Recognition of a glyoxalase-family protein by a minibinder

An exposed β-strand edge offers backbone hydrogen bonds, but only to a partner that can line up with it and accommodate the side chains around it. On this target, a glyoxalase/bleomycin resistance protein/dioxygenase from the Bacteroidota/Chlorobiota group, the strand mixed acidic, basic and nonpolar residues and ran into a polar loop. A binder had to repay the cost of displacing water from this varied surface.

The target sequence was: MDMSYKPEQYNSLSPYLIVDDAQKLVDLLKIVFDAKELRRFDHENGNIAHIELRLDDSILMISNSTDIYPANTTMLHIYVPDVFKTFDLAIKNGCEIIERPLNKEGDPDTRGSFYDFAGDYWAVSTQIN

The starting minibinder, 94 residues long, was: DIEDLEPIQRDVVVEVPDADGEEVEYLLRINLYELEPDEDGDLRFYIRPLKLEDADGESLIDEKGNTLPVPNQMSFFDRFADKGRAILEEARAQ

Backbone model:
């Protein structure tokens, strides 16, 4: 009856990460990006079979790897209110520095980048004016 | 941590369309864990299967405790999320 080809609060496109230690990634993203857990379906063994995290206005999906669905790596960009704060949290929690946040001439963003423990690439930006 | 939560345990049947659009039944026993609502008041919860079987009684949980994939995996998760939401709404109405 309604226009419900998808849930209202979900984006039409959501990244999906498969990692060997999904709980560790979830915990990291809660600290670094203030991620909020929404729906979670576990395997019987307690590992995450499917989880949805809200990061600001977006949804990120994560599963623990299995023999059938092995781990992948992904490149992601995210806007945050304070890139210096977010970057510092990432590094303090074990992420590997690629580029410290800086604003290059002509760039509308202050941007930094890092790898998480699973090998995902994160570019993080705060728009200047 | 879900380890600190008291689950609601239920036996449920979920129907999920396969590649041909045929509804396929799955039989589950689940633990449902309710979390604090998000800042918009939206319902949050976890579902953990204790049992998951197809209509022929075959277990879809492997020896390592991993759920085997089913056709239309995202619909599978959505249908279970719908069941979880309904259970929590019924519990709140009590």
């Amino acid at each position: 009856m309604d226009m419900s080809y998808k849930p209202e609060q979900y984006n039409s496109l959501s990244p999906y990460l498969i990692v060997d230690d999904a709980q560790k990634l979830v915990d990291l993203l809660k600290i670094v990006f203030d991620a909020k857990e929404l729906r979670r379906f576990d395997h019987e063994n307690g590992n995450i079979a499917h989880i949805e995290l809200r990061l600001d206005d977006s949804i990120l999906m994560i599963s623990n790897s299995t023999d059938i669905y092995p781990a992948n790596t992904t490149m992601l960009h995210i806007y945050v209110p304070d890139v210096f704060k977010t970057f510092d949290l990432a590094i303090k929690n074990g992420c590997e520095i690629i580029e410290r946040p800086l604003n290059k001439e002509g760039d509308p963003d202050t941007r930094g980048s890092f790898y998480d423990f699973a090998g995902d690439y994160w570019a993080v930006s705060t728009q200047i004016n | 941590d879900i380890e600190d939560l008291e689950p609601i345990q239920r036996d449920v049947v979920v129907e999920v369309p396969d590649a041909d659009g045929e509804e396929v039944e799955y039989l589950l026993r689940i633990n449902l864990y309710e979390l604090e609502p998000d800042e918009d008041g939206d319902l949050r919860f976890y579902i953990r299967p204790l049992k998951l079987e197809d209509a022929d009684g075959e277990s879809l949980i492997d020896e390592k405790g991993n759920t085997l994939p089913v056709p239309n995996q995202m619909s599978f998760f959505d249908r279970f999320a719908d069941k979880g939401r309904a259970i929590l709404e019924e519990a709140r109405a009590q």

None of these binders was made or assayed, and all structures and binding effects were computed. Each mutant was compared with the working design, the best sequence up to that point.

The first mutant had lysine in place of the binder's Pro49, which lay in its third strand and rested against target Phe41. Computed binding went down, and proline stayed. The mutant could not be placed reliably on the target, so no contacts explained the loss. A long, charged side chain may have suited this strand position poorly.

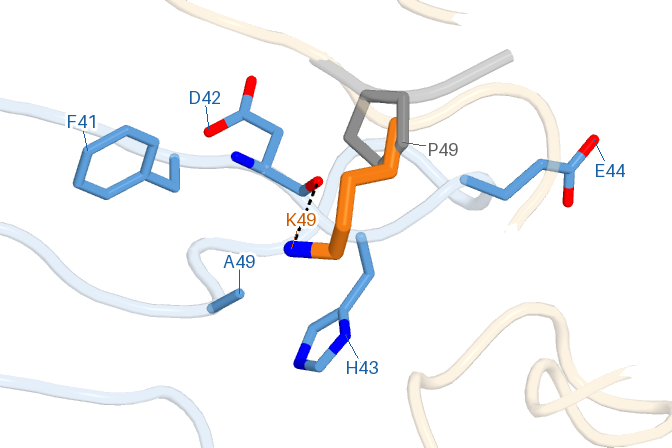
Lysine in place of Pro49, with the old side chain gray, the new one orange, and target residues including Phe41, Asp42 and His43 blue. Only one of the repeated predictions is pictured each time, with dashes for its possible hydrogen bonds; a bond that most other predictions lack is treated as absent in the text.

Leucine was tried in place of Gly65, a binder loop residue whose backbone hydrogen-bonded to the backbone of target Glu44 and Asn45. This mutant came out behind in the prediction and was dropped. It gave no trustworthy bound structure, but such close approach of two backbones probably depended on the small size or conformational freedom of glycine.

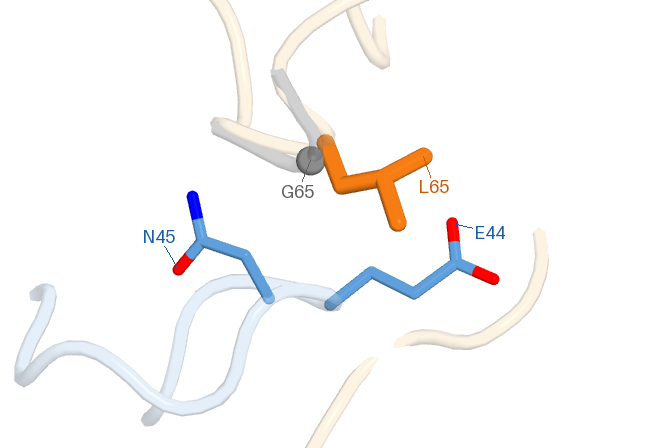
Leucine in place of Gly65, beside target Glu44 and Asn45.

In the binder's third strand, arginine took the place of Tyr46, which had hydrogen-bonded to target Glu37 and lain against both Glu37 and Arg40. Computed binding went up, and the mutation entered the working design. Arg46 formed a salt bridge with Glu37 and still leaned on Arg40. The charge pair presumably outweighed repulsion from the target's nearby Lys30 and Arg40, although other shifts may have contributed. Binder Glu39 gained a salt bridge to target Lys36, for example, while binder Phe45 lost its backbone hydrogen bond to target Arg40.

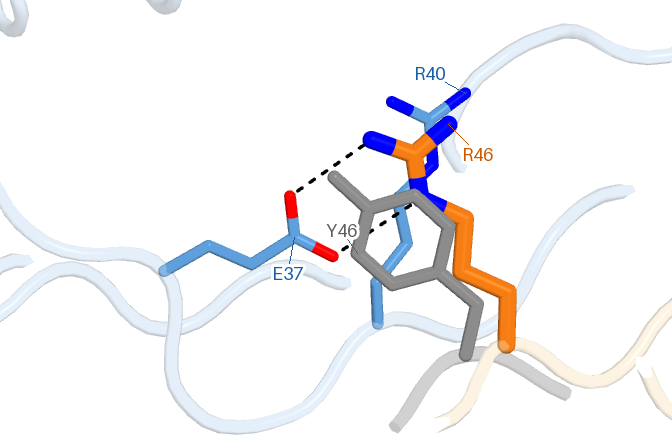
Arginine in place of Tyr46, with target Glu37 and Arg40.

Phenylalanine was then put in place of this Arg46, the partner of target Glu37 and Arg40. The prediction put the mutant behind, so arginine remained. The ring kept the contact with Arg40 but offered Glu37 neither a charge nor a hydrogen bond, which likely cost more than was saved in repulsion. The bridge from binder Glu39 to target Lys36 also disappeared.

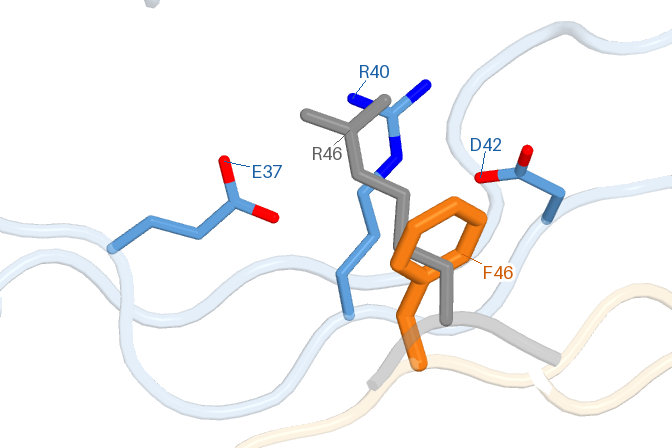
Phenylalanine in place of Arg46, near target Glu37, Arg40 and Asp42.

Another mutant carried isoleucine in place of binder Pro49, which by now lay against target His43. It came out ahead in the prediction and became the working design. Ile49 made backbone hydrogen bonds with target Asp42 and Glu44, and binder Thr67 gained a hydrogen bond to target His43, though some contacts elsewhere were lost. Proline lacks the amide hydrogen used in strand pairing, but lysine had supplied one without benefit. The strand-favoring, β-branched side chain of isoleucine therefore probably mattered too.

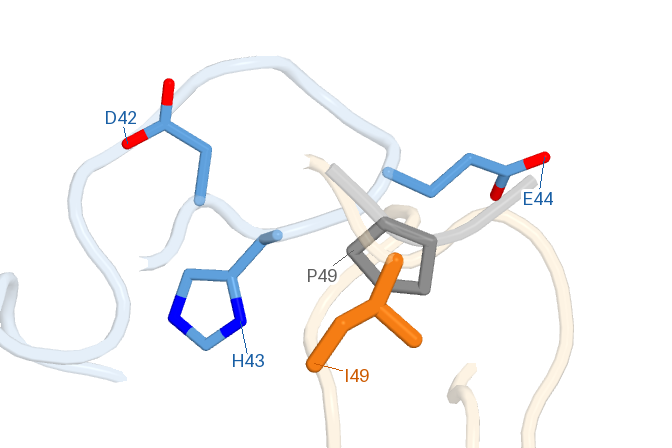
Isoleucine in place of Pro49, alongside target Asp42, His43 and Glu44.

On the binder's helix, tyrosine went in place of Phe77, whose ring touched target Phe41 and His50. Computed binding rose, and Tyr77 was carried forward. The new ring had the same partners, so the contacts did not explain the gain. A hydroxyl may simply have suited the partly polar surroundings.

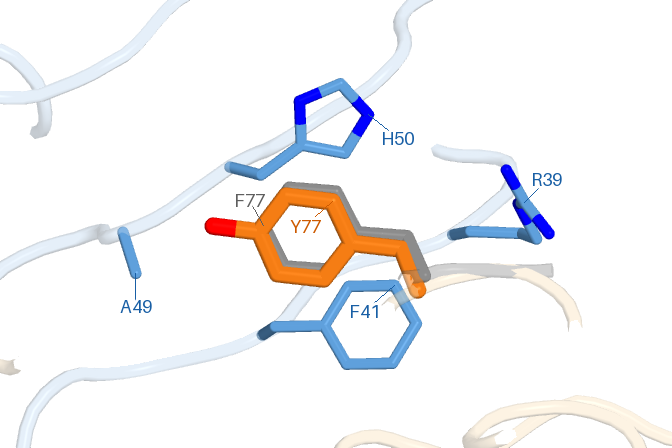
Tyrosine in place of Phe77, among target Arg39, Phe41, Ala49 and His50.

Near the binder's amino terminus, threonine was tried in place of Ile2, a loop residue that only grazed target Asp42. Predicted binding was about the same, and isoleucine was retained. Thr2 brushed target Arg40 and Asp42, apparently too lightly for its polarity to matter.

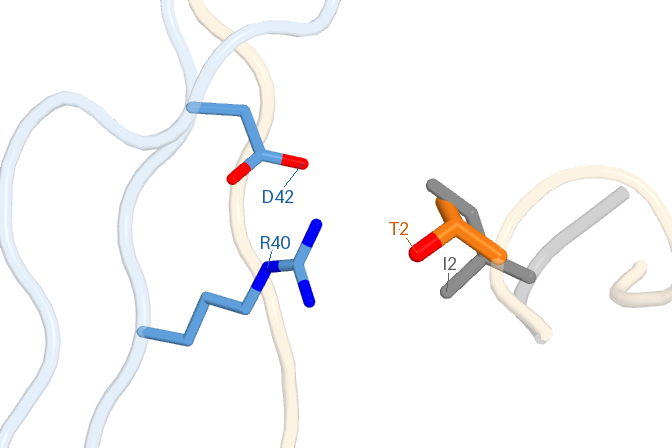
Threonine in place of Ile2, with target Arg40 and Asp42.

Isoleucine was placed in the binder's loop in place of Gly65, the backbone partner of target Glu44 and Asn45. Computed binding fell, and glycine was kept. Ile65 found no lasting contact, and the binder shifted on the target. Its Ile61 left target Glu44 and its Lys64 lost a backbone hydrogen bond to target Asn45. New salt bridges from binder Asp38 and Asp42 to target Arg54 seemingly could not compensate for dislodging the loop.

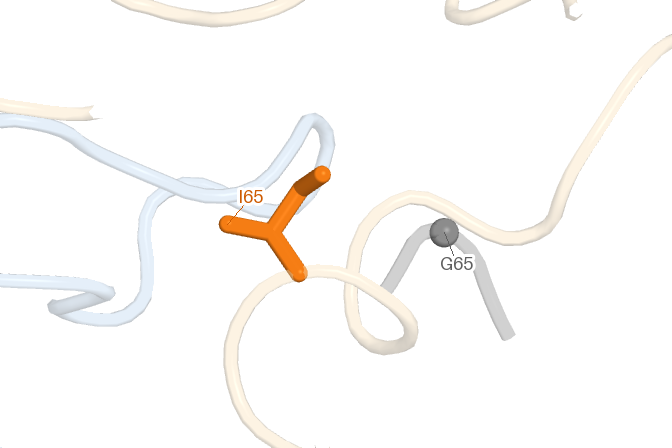
Isoleucine in place of Gly65, with the earlier binder overlaid on the mutant's pose and no target residue near enough to draw.

Tryptophan in place of Ala81 changed a binder helix position that had only skimmed target Arg39 and Phe41. This mutant came out ahead in the prediction and was adopted. The indole spread across target Arg39, Arg40 and Phe41. It likely buried surface that a methyl group could not reach, and a broad aromatic ring is well suited to lying against both arginine and phenylalanine.

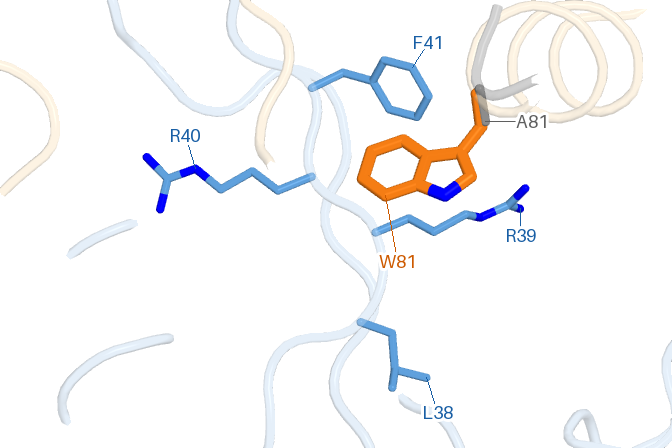
Tryptophan in place of Ala81, beside target Leu38, Arg39, Arg40 and Phe41.

Methionine was put in place of Arg44, a binder loop residue that now had only glancing contact with target Glu37. The prediction scarcely moved, and the working design stood. Met44 made equally faint contact with target Glu37 and Leu38, suggesting a peripheral position.

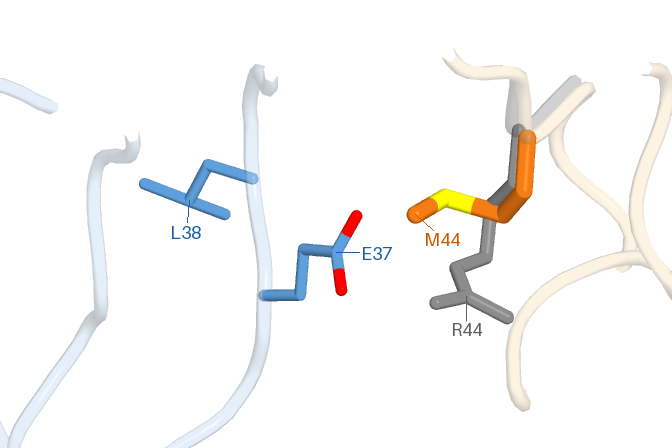
Methionine in place of Arg44, near target Glu37 and Leu38.

In the binder's third strand, threonine took the place of Arg48, which lay against target Asp42 and formed a salt bridge with it. The mutant came out roughly level in the prediction and was not kept. Thr48 still touched Asp42, without the charge pair. Either that bridge was worth little in competition with water, or threonine's preference for strands offset its loss.

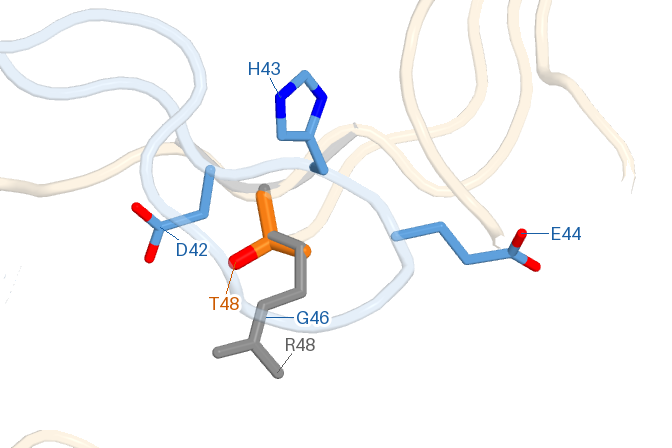
Threonine in place of Arg48, with target Asp42, His43, Glu44 and Gly46.

Tyrosine was tried in place of binder Lys64, a loop residue that paired with target Asp67 through its charge and with target Asn45 through its backbone. Computed binding held about steady, and lysine stayed. Tyr64 lost the salt bridge but preserved the backbone hydrogen bond, which was perhaps the more useful interaction.

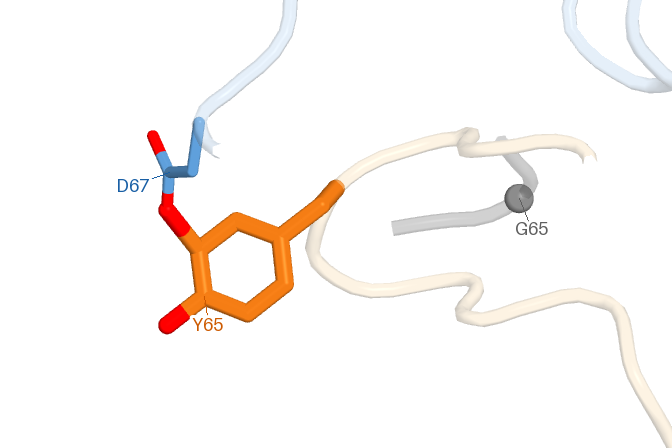
Tyrosine in place of Lys64, beside target Asp67.

Histidine went in place of binder Arg44, at the fringe of target Glu37. There was no appreciable change in predicted binding, and the mutation was set aside. Like methionine, histidine only brushed target Glu37 and Leu38, so none of the side chains tried here seemed to contribute much.

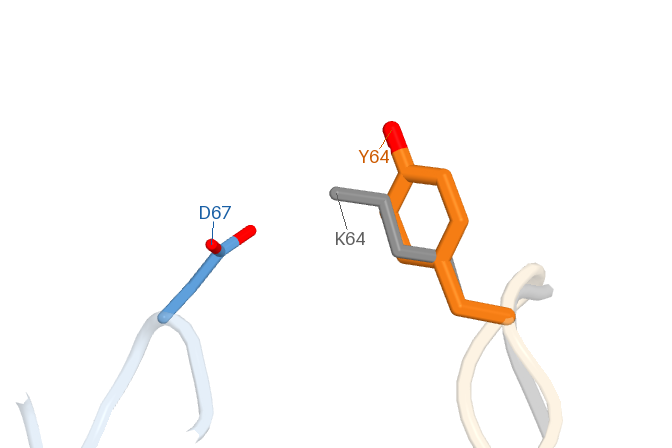
Histidine in place of Arg44, with target Glu37 and Leu38.

Asparagine in place of Asp78 altered a binder helix residue that formed a salt bridge with target Arg39. The two designs ranked about equally in the prediction, leaving aspartate in place. Asn78 hydrogen-bonded to the same arginine, and this neutral contact appeared to be an adequate substitute.

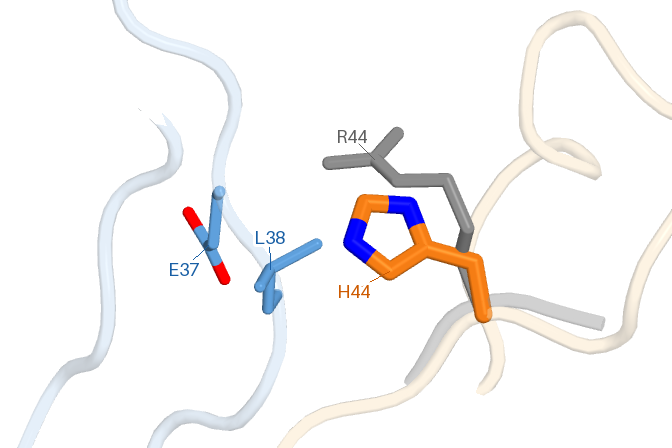
ASPARAGINE



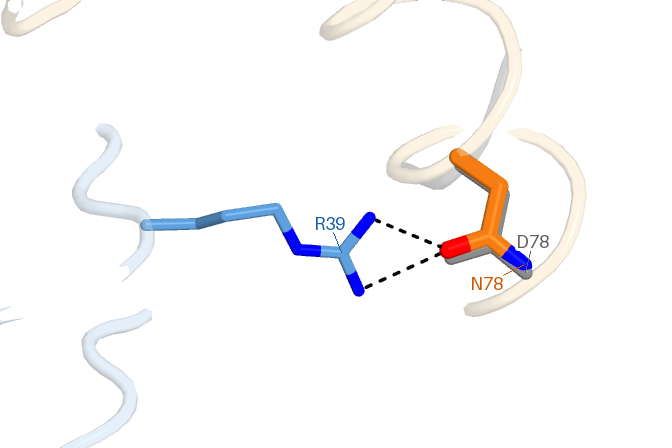
Asparagine in place of Asp78, next to target Arg39.

Aspartate was put in place of binder Asn66, which sat in the loop against target His43 and Thr66 and hydrogen-bonded to target Asn45. Computed binding was essentially unchanged, and asparagine remained. Asp66 kept all these contacts, probably because the two side chains are so alike in shape. Binder Asp62 came near the like charge of target Asp67 without an evident net penalty.

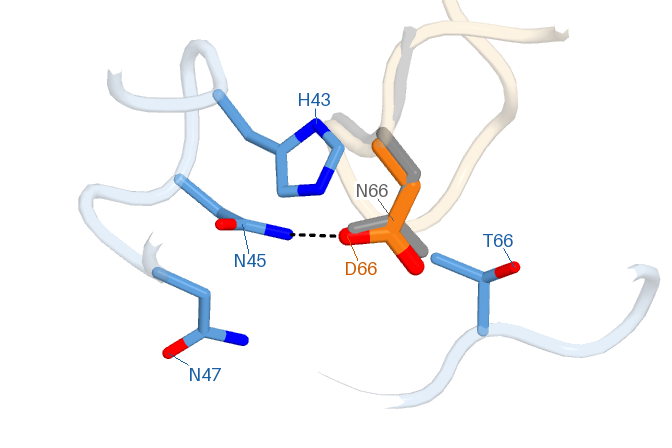
Aspartate in place of Asn66, among target His43, Asn45, Asn47 and Thr66.

Serine took the place of Met74, which reached from the binder's helix to target His50 and Met61. The mutant came out neither clearly ahead nor behind in the prediction, and methionine was retained. Ser74 had no persistent contact with the target, which suggested that the methionine's packing had added little overall.

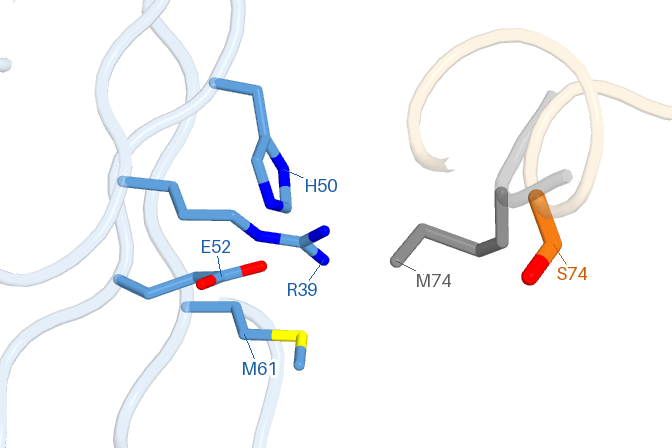
Serine in place of Met74, with target Arg39, His50, Glu52 and Met61.

Glycine was tried in place of binder Arg46, which bridged to target Glu37 and lay along target Arg40. Computed binding went down, and arginine was kept. The binder's Gly46 hardly reached Arg40 and made no salt bridge. As with phenylalanine, losing the pairing with Glu37 was a likely cause, and glycine may also have loosened the strand.

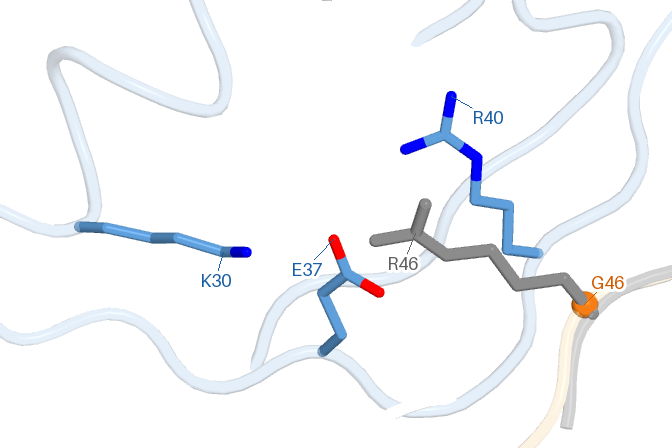
Glycine in place of Arg46, near target Lys30, Glu37 and Arg40.

The best design thus had arginine in place of Tyr46, isoleucine in place of Pro49, tyrosine in place of Phe77 and tryptophan in place of Ala81. It came out far ahead of the start in the prediction, with a confidently modelled interface.

Its sequence was: DIEDLEPIQRDVVVEVPDADGEEVEYLLRINLYELEPDEDGDLRFRIRILKLEDADGESLIDEKGNTLPVPNQMSFYDRFWDKGRAILEEARAQ

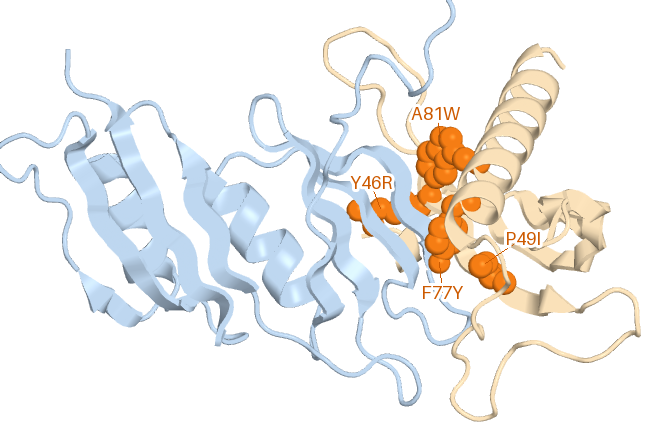
The whole final complex, with the target pale blue, the binder pale orange and the side chains that differ from the start as orange spheres.

Overall, the predictions favored a binder that paired its backbone with the target's from Arg40 to Asn45, using its own Ile47 and Ile49 in the strand and Gly65 in the loop. They favored a positive side chain at binder position 46 to meet target Glu37, and a β-branched, nonpolar one at 49. On the helix they favored aromatic cover for target Phe41, with tyrosine at 77 and tryptophan at 81 beside the unchanged Phe80. Binder positions 2, 44, 48, 64, 66, 74 and 78 tolerated the single mutations tried, even where a salt bridge was lost. The predictions argued against tyrosine, phenylalanine or glycine at 46, proline or lysine at 49, and every larger residue tried in place of Gly65, tyrosine above all.